A helical minibinder against an alcohol dehydrogenase

The binder covered a largely nonpolar patch of helices on an alcohol dehydrogenase from Enterobacteriaceae. Alanines and glycines left parts of this surface low, with larger hydrophobic side chains beside them and charged residues along one edge.

Target sequence: MTSALNVMWAATQALNGLIGAGVPQDWATHMLGHELTAMHGLDHAQTLAIILPALWNEKRDVKRAKLLQYAERVWNITDGSDDERIDAAIAATRHFFEQMGVPTRLSDYGLDGSSIPALLAKLEAHGCKNLGENQDITLDVSRRIYEAAR

Starting sequence of the 94-residue minibinder: GRSRRFYEFIRDAVGVFRRVIRRVKNPEFRRILARLFTVFLVDQLEEFIDFSERRGDLYDEARELFKDFFDAARPYLSERQRRLMRRVYRRFQR

In silico complex, binder last:
Amino acid sequence: MTSALNVMWAATQALNGLIGAGVPQDWATHMLGHELTAMHGLDHAQTLAIILPALWNEKRDVKRAKLLQYAERVWNITDGSDDERIDAAIAATRHFFEQMGVPTRLSDYGLDGSSIPALLAKLEAHGCKNLGENQDITLDVSRRIYEAAR
Amino acid sequence: GRSRRFYEFIRDAVGVFRRVIRRVKNPEFRRILARLFTVFLVDQLEEFIDFSERRGDLYDEARELFKDFFDAARPYLSERQRRLMRRVYRRFQR
Repeated sequence: MTSALNVMWAATQALNGLIGAGVPQDWATHMLGHELTAMHGLDHAQTLAIILPALWNEKRDVKRAKLLQYAERVWNITDGSDDERIDAAIAATRHFFEQMGVPTRLSDYGLDGSSIPALLAKLEAHGCKNLGENQDITLDVSRRIYEAAR
Repeated sequence: GRSRRFYEFIRDAVGVFRRVIRRVKNPEFRRILARLFTVFLVDQLEEFIDFSERRGDLYDEARELFKDFFDAARPYLSERQRRLMRRVYRRFQR
């Protein structure tokens, strides 16, 4: 577990840099994950494994070019429509995390999503109402990301 | 400014990779991790080459850092990925 978490941490640093559109890294994933740690005690790497795939899915239009590049260069996924390739890249990423022993769904940690309203209230209390490098992750978008991570 | 922040980000990323790759025992995980960092660093370095206009204090340092990463990652890369890295490295050399 500890070695897998170190690999996971390294992988998420590279993924955030590649998909998060530059330097500094996109903090949305970290802020959404932080609330899971604070409320449910999940390890930081676990929270990133839960949030990254869901966030990429929700923001796929803005991140389309980078997700397609990622699909091709990392996973050799080149066939199908843009959305099919993005779906496959997200799935490959979840599978990789799960092979390392780090589950990617809230339900894998015994969480049924009933805490999502409380997570959103905490985000709002912390001033995290417009996350992301483009400030386009509103609380409603954050809700959809948590719901997609169930 | 921008060049220094970029260089430090790349330097830190290479450092993370070098520390972690030694500790990964599963060969498939090593290959995937090396692939992820390669694609990430190539993407970042192509941007750096473009915005620096091949100039500045840190251009040579960034080139050497990329070479150091490539040397450490090479055993875990496919031939396609090695070709990508060689192509980017040649852009540094003009």

All structures and binding outcomes here came from prediction, and none was measured. Each variant was compared with the parent sequence, meaning the best design up to that point. Mutated positions always belong to the binder.

The first variant had alanine in place of Arg23 and valine in place of Phe40, and it ranked far lower. In the parent, Arg23 only grazed the target's Ser3, while Phe40, on the binder's second helix, lay against the target's Ala14, Gly17 and Leu18. The variant had no reliable placement. Losing the ring was a plausible cause, although the two mutations could not be separated here.

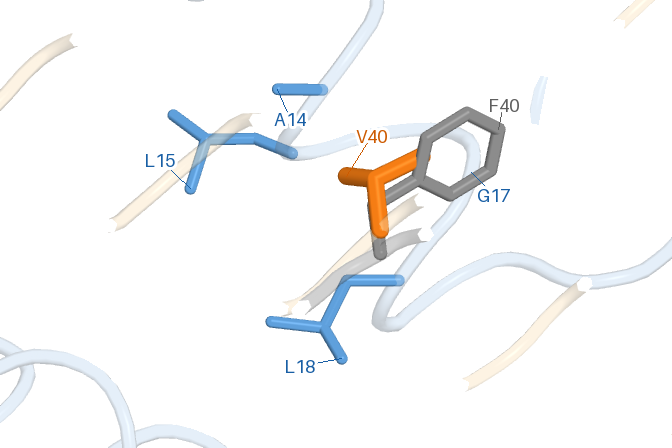
Valine in place of Phe40 near the target's Ala14, Gly17 and Leu18, with the old side chain gray, the new one orange and target residues blue. Each close-up shows one of several predicted models, with close polar atoms joined by dashes; the text counts only contacts that most of the models share.

With leucine in place of Phe9 and tyrosine in place of Gln44, the modelled interaction became much weaker. Phe9, on the first helix, had brushed the target's Gly17, Val23 and Gln25, and Gln44 had made a hydrogen bond to the backbone of Gly17. Tyrosine could hardly reproduce the amide's geometry, but either mutation might have contributed, and the resulting complex was uncertain.

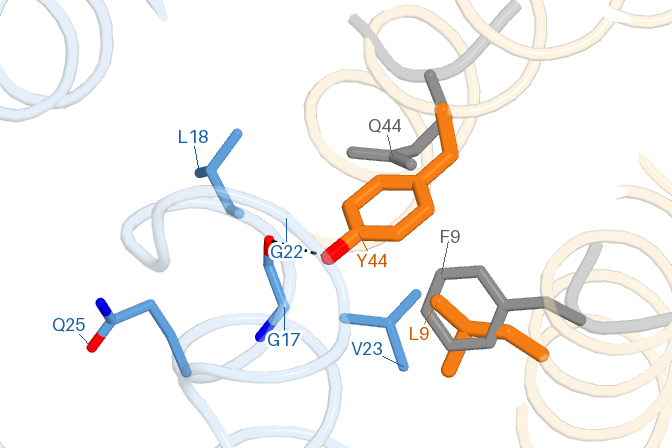
Tyrosine in place of Gln44 and leucine in place of Phe9, with the target's Gly17, Val23 and Gln25.

Alanine in place of Val20 was predicted to be deleterious. The valine had rested on the target's Val7 and Ala10, and without it no dependable binding mode emerged. A single methyl group probably fell short of these small nonpolar partners.

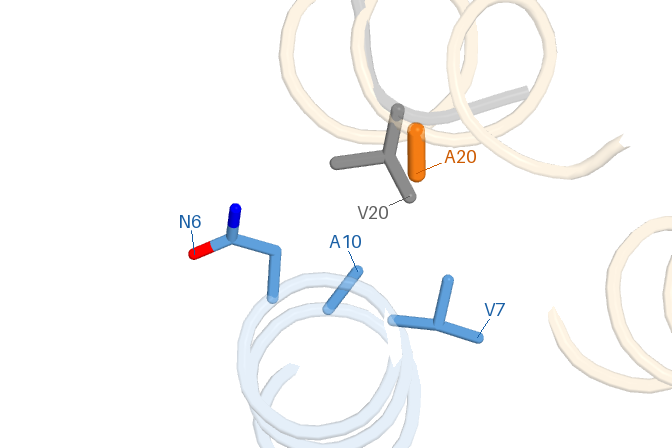
Alanine in place of Val20 beside the target's Val7 and Ala10.

Isoleucine in place of Leu36 was predicted to be neutral. Leucine had touched the target's Ala11 and Leu15; isoleucine kept Leu15 and exchanged Ala11 for Val74. This hydrophobic site in the second helix apparently accepted either shape of an equally large aliphatic group.

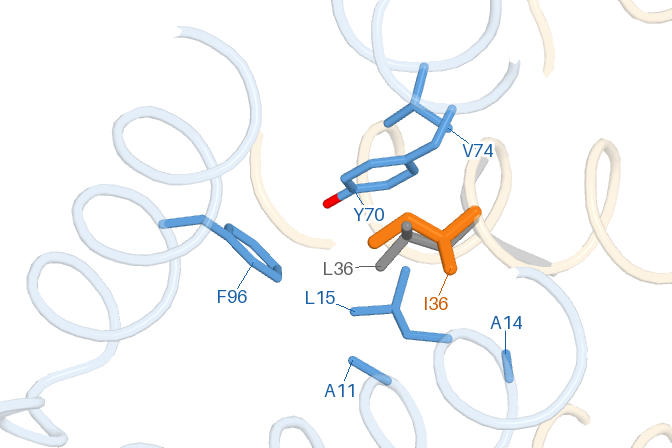
Isoleucine in place of Leu36 among the target's Ala11, Leu15 and Val74.

Tested alone, valine in place of Phe40 came out behind in the prediction. It still met the target's Ala14 and Leu18 but no longer covered Gly17. Binder Leu33 gained the target's Val7, while Val20 lost Ala10 and Glu47 lost its salt bridge to the target's Lys66. Glycine leaves room for a broad ring to lie close to a helix, room that valine seemingly could not fill. The setback was smaller than in the first variant, suggesting that removing Arg23 had added to that loss.

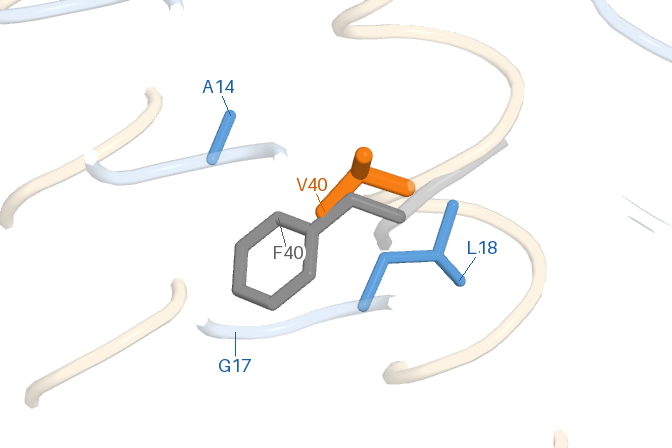
Valine in place of Phe40 opposite the target's Ala14, Gly17 and Leu18.

A variant with valine in place of Gln44 was predicted to bind much more weakly. It could not be positioned with confidence, and valine had no polar group to offer the backbone of the target's Gly17. Together with the tyrosine variant, this suggested that the glutamine's flexible amide helped to seat the starting design.

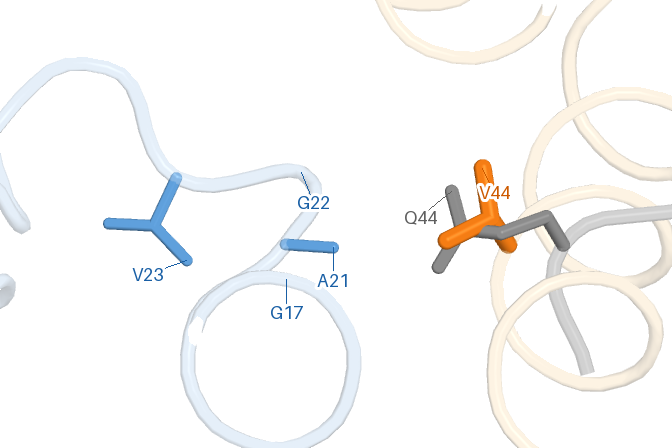
Valine in place of Gln44 near the target's Gly17, Ala21 and Gly22.

Arginine in place of Leu36 ranked far lower. The leucine's contacts with the target's Ala11 and Leu15 gave way to an unresolved arrangement. Since isoleucine had been tolerated, the likely problem was putting a long, charged side chain into a nonpolar site, where shedding its water would be costly.

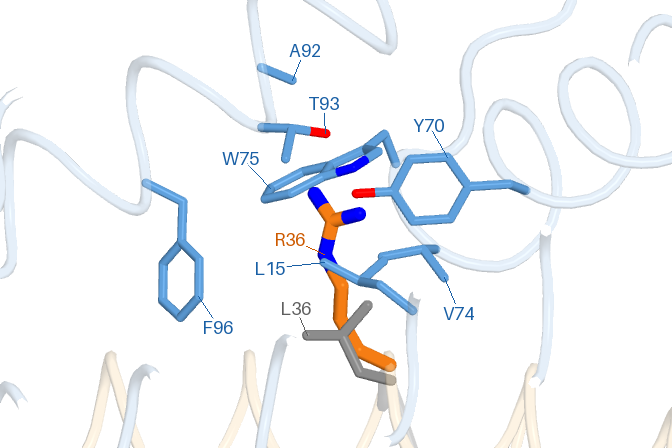
Arginine in place of Leu36, laid onto the parent's pose, with the target's Leu15, Tyr70, Val74 and Phe96.

Phenylalanine in place of Arg35 was predicted to be strongly deleterious. Arginine, on the second helix, had both leaned on the target's Val74 and formed a hydrogen bond to its backbone. A rigid hydrocarbon ring could supply neither the polar tip nor the flexibility, which may explain why no convincing complex was found.

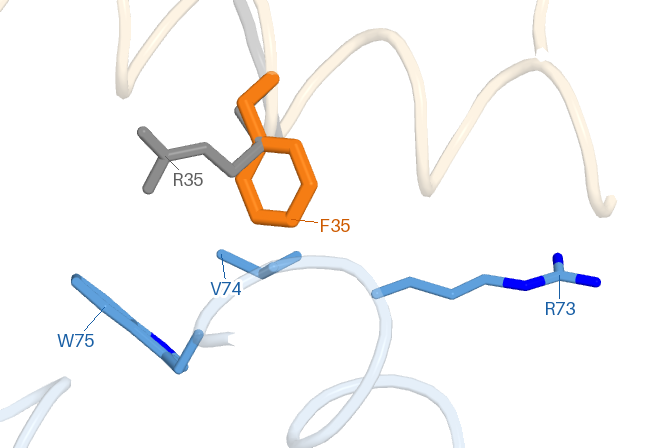
Phenylalanine in place of Arg35, laid onto the parent's pose, beside the target's Arg73, Val74 and Trp75.

When isoleucine stood in place of Phe40, the modelled interaction weakened greatly. No trustworthy fit replaced the ring's contacts with the target's Ala14, Gly17 and Leu18. As with valine, a branched aliphatic group seemed a poor substitute for a flat ring, though the contacts did not explain why isoleucine fared worse.

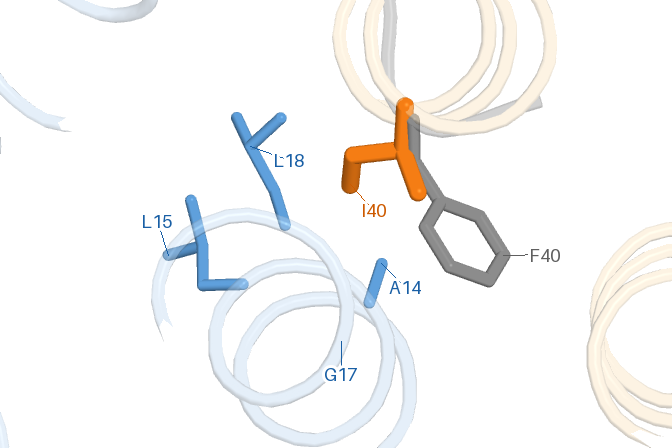
Isoleucine in place of Phe40 facing the target's Ala14, Gly17 and Leu18.

Tyrosine in place of Leu33, combined with leucine in place of Phe40, came out far behind in the prediction. Leu33 had sat on the target's Ala10 and Ala11, where a larger, hydroxyl-bearing ring might have been crowded, and position 40 again lost its aromatic cover of Gly17. The binder's position was uncertain, and neither mutation could be singled out.

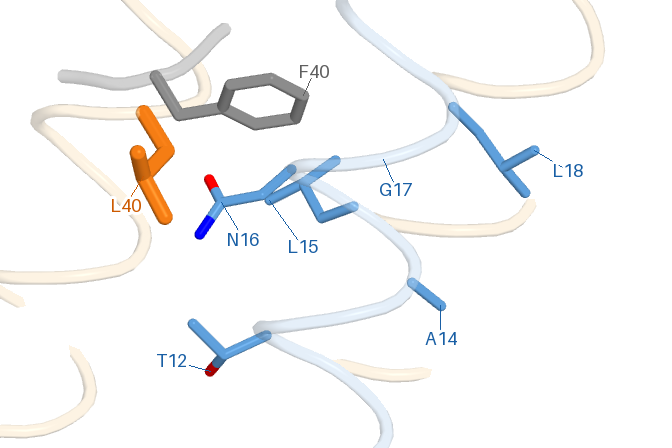
Leucine in place of Phe40 with the target's Ala14, Gly17 and Leu18.

Isoleucine in place of Val39 was predicted to bind much more weakly. Valine, on the second helix, had fitted among the target's Leu18, Arg73 and Val74, whereas the variant found no well-defined seat. The known contacts did not account for so large an effect from one added carbon.

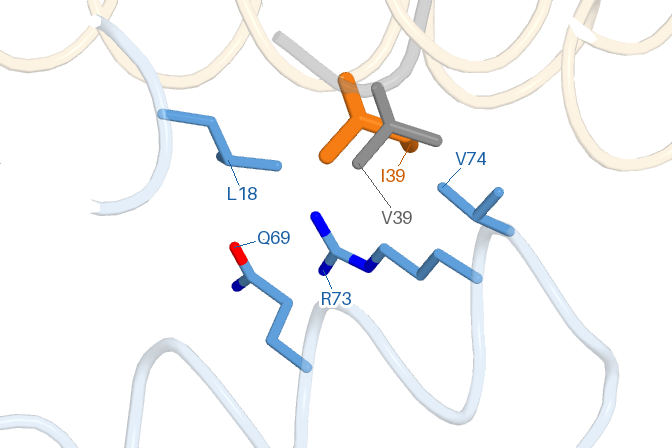
Isoleucine in place of Val39 among the target's Leu18, Arg73 and Val74.

With phenylalanine in place of Val39 and histidine in place of Arg55, the modelled interaction became much stronger, and this variant became the parent sequence. Phe39 kept the target's Arg73 and Val74, left Leu18, and reached Lys66, Gln69 and Tyr70. Position 55 had no lasting target contact before or after. The binder also shifted: its Phe9, Val16 and Arg23 gained the target's Leu18, Ala14 and Val7, respectively, while its Val20, Val24 and Phe29 lost Ala10, Val7 and Met100.

A flat ring can lie against both tyrosine and the hydrocarbon stems of polar side chains. Given the isoleucine result, ring shape and the new seating probably mattered more than added bulk alone, but a contribution from His55 could not be excluded.

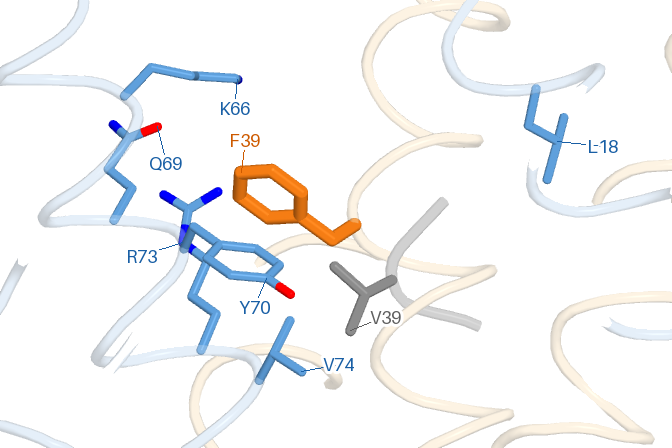
Phenylalanine in place of Val39 with the target's Lys66, Gln69, Tyr70, Arg73 and Val74.

Against this new parent, leucine in place of Arg35 ranked far lower. Arginine had rested on the target's Val74, but leucine only skimmed Arg73 and Val74. The binder moved, regaining some starting contacts and losing those just acquired by its Phe9, Val16 and Arg23. The backbone hydrogen bond was already absent in this parent, so arginine's reach or charge may have been what mattered.

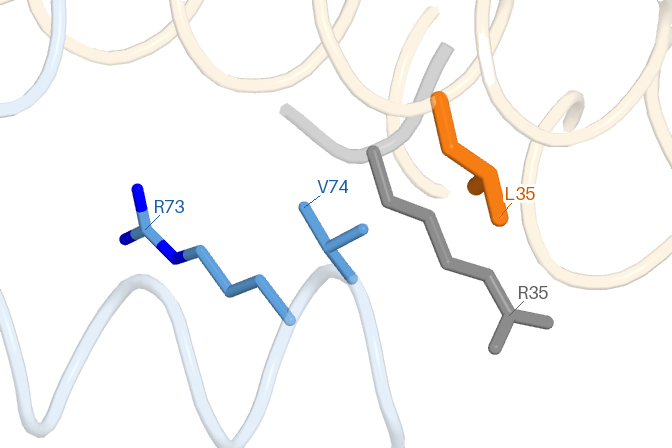
Leucine in place of Arg35 beside the target's Arg73 and Val74.

Leucine in place of Phe6 left the ranking essentially unchanged. The ring, early in the first helix, had scarcely met the target's Gly22. Leucine settled against Ala21, while binder Phe9 lost the target's Gly17 and Leu18. The gain and losses at this edge appeared to cancel.

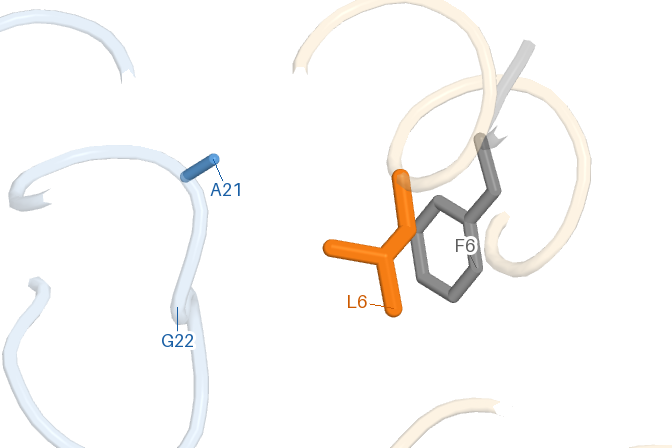
Leucine in place of Phe6 near the target's Ala21 and Gly22.

Isoleucine in place of Val16 was also predicted to be neutral. Both side chains contacted the target's Ala10 and Ala14, and binder Phe6 drew closer to the target's Gly22. The alanine surface seemed to accommodate the extra carbon without rewarding it.

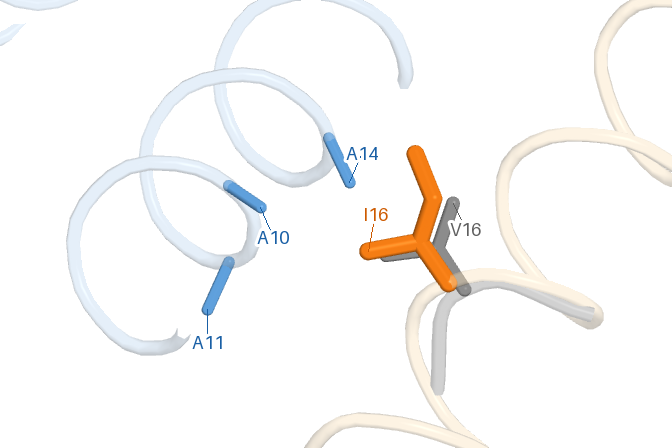
Isoleucine in place of Val16 over the target's Ala10 and Ala14.

A variant with isoleucine in place of Phe29 and tyrosine in place of Phe40 came out behind in the prediction. Phe29 had met the target's Met8, Phe96 and Gln99; isoleucine met Phe96 and Met100. Phe40 by now occupied a hydrophobic site formed by the target's Leu18, Ile19, Trp56 and Tyr70, but tyrosine touched only Gly17. The binder shifted, and its Phe9 lost Gly17 and Leu18. The cost of burying a hydroxyl may have displaced the ring, although the mutation at position 29 could share the blame.

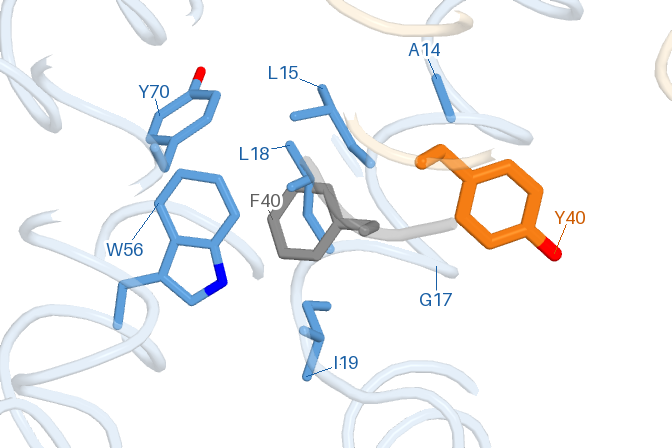
Tyrosine in place of Phe40 with the target's Gly17, Leu18, Ile19, Trp56 and Tyr70.

Tyrosine in place of Arg35 was predicted to be strongly deleterious. The arginine's contact with the target's Val74 was not replaced by any credible arrangement. Like phenylalanine and leucine, tyrosine lacked a long, flexible, positively charged side chain, and its hydroxyl apparently did not compensate.

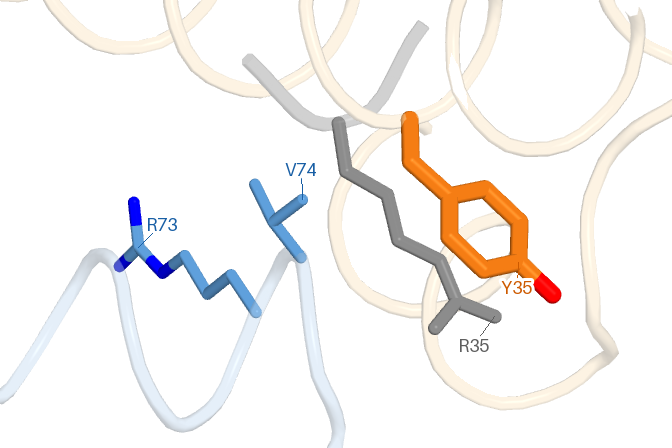
Tyrosine in place of Arg35 near the target's Arg73 and Val74.

Alanine in place of Arg80 was predicted to be beneficial and was carried forward. On the fourth helix, arginine had lain against the target's Glu72 and formed a salt bridge with it. Alanine kept the contact without the bridge, and the binder's loop residue Ser78 gained a hydrogen bond to the backbone of the target's Arg73. Exposed salt bridges often contribute little, and the smaller residue may have let the loop approach more closely.

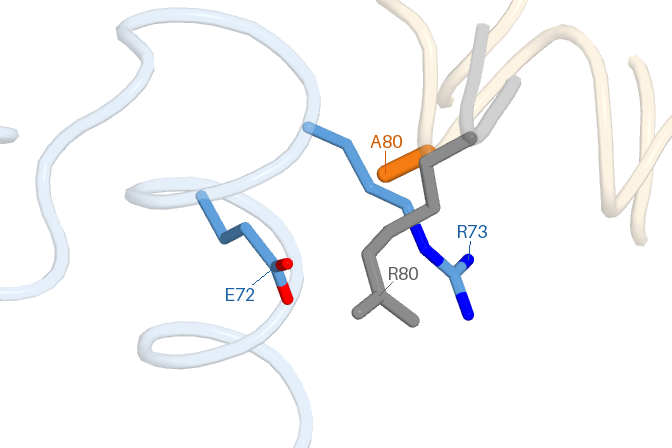
Alanine in place of Arg80 beside the target's Glu72 and Arg73.

That variant, carrying Phe39, His55 and Ala80, was the best overall. It ranked far higher than the starting design, and its interface was predicted with confidence.

Final sequence: GRSRRFYEFIRDAVGVFRRVIRRVKNPEFRRILARLFTFFLVDQLEEFIDFSERHGDLYDEARELFKDFFDAARPYLSEAQRRLMRRVYRRFQR

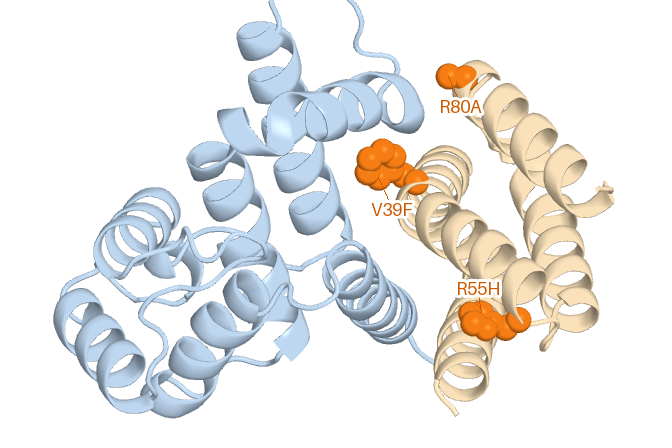
The final complex, with the target pale blue, the binder pale orange and the side chains that differ from the start as orange spheres.

The predictions favored a hydrophobic second helix as the core of the interface. They preferred phenylalanine at binder position 40, against the target's Leu18, Ile19 and Trp56, and at position 39, against Tyr70 and its neighbors, although the latter was tested only together with His55. Position 36 suited leucine or, in the starting design, isoleucine, with binder Phe29, Ile32 and Leu33 extending the nonpolar surface over the target's Phe96. On the first helix, position 16 accepted valine or isoleucine, and position 20 did better with valine than alanine.

Around this core, the predictions favored arginine at binder position 35, glutamine at 44 and a small residue at 80, while Asp43 paired with the target's Lys66. The choices to avoid, by the same predictions, were aliphatic residues at 40 and possibly tyrosine there, isoleucine at 39, arginine at 36, and hydrophobic or aromatic replacements for Arg35 or Gln44.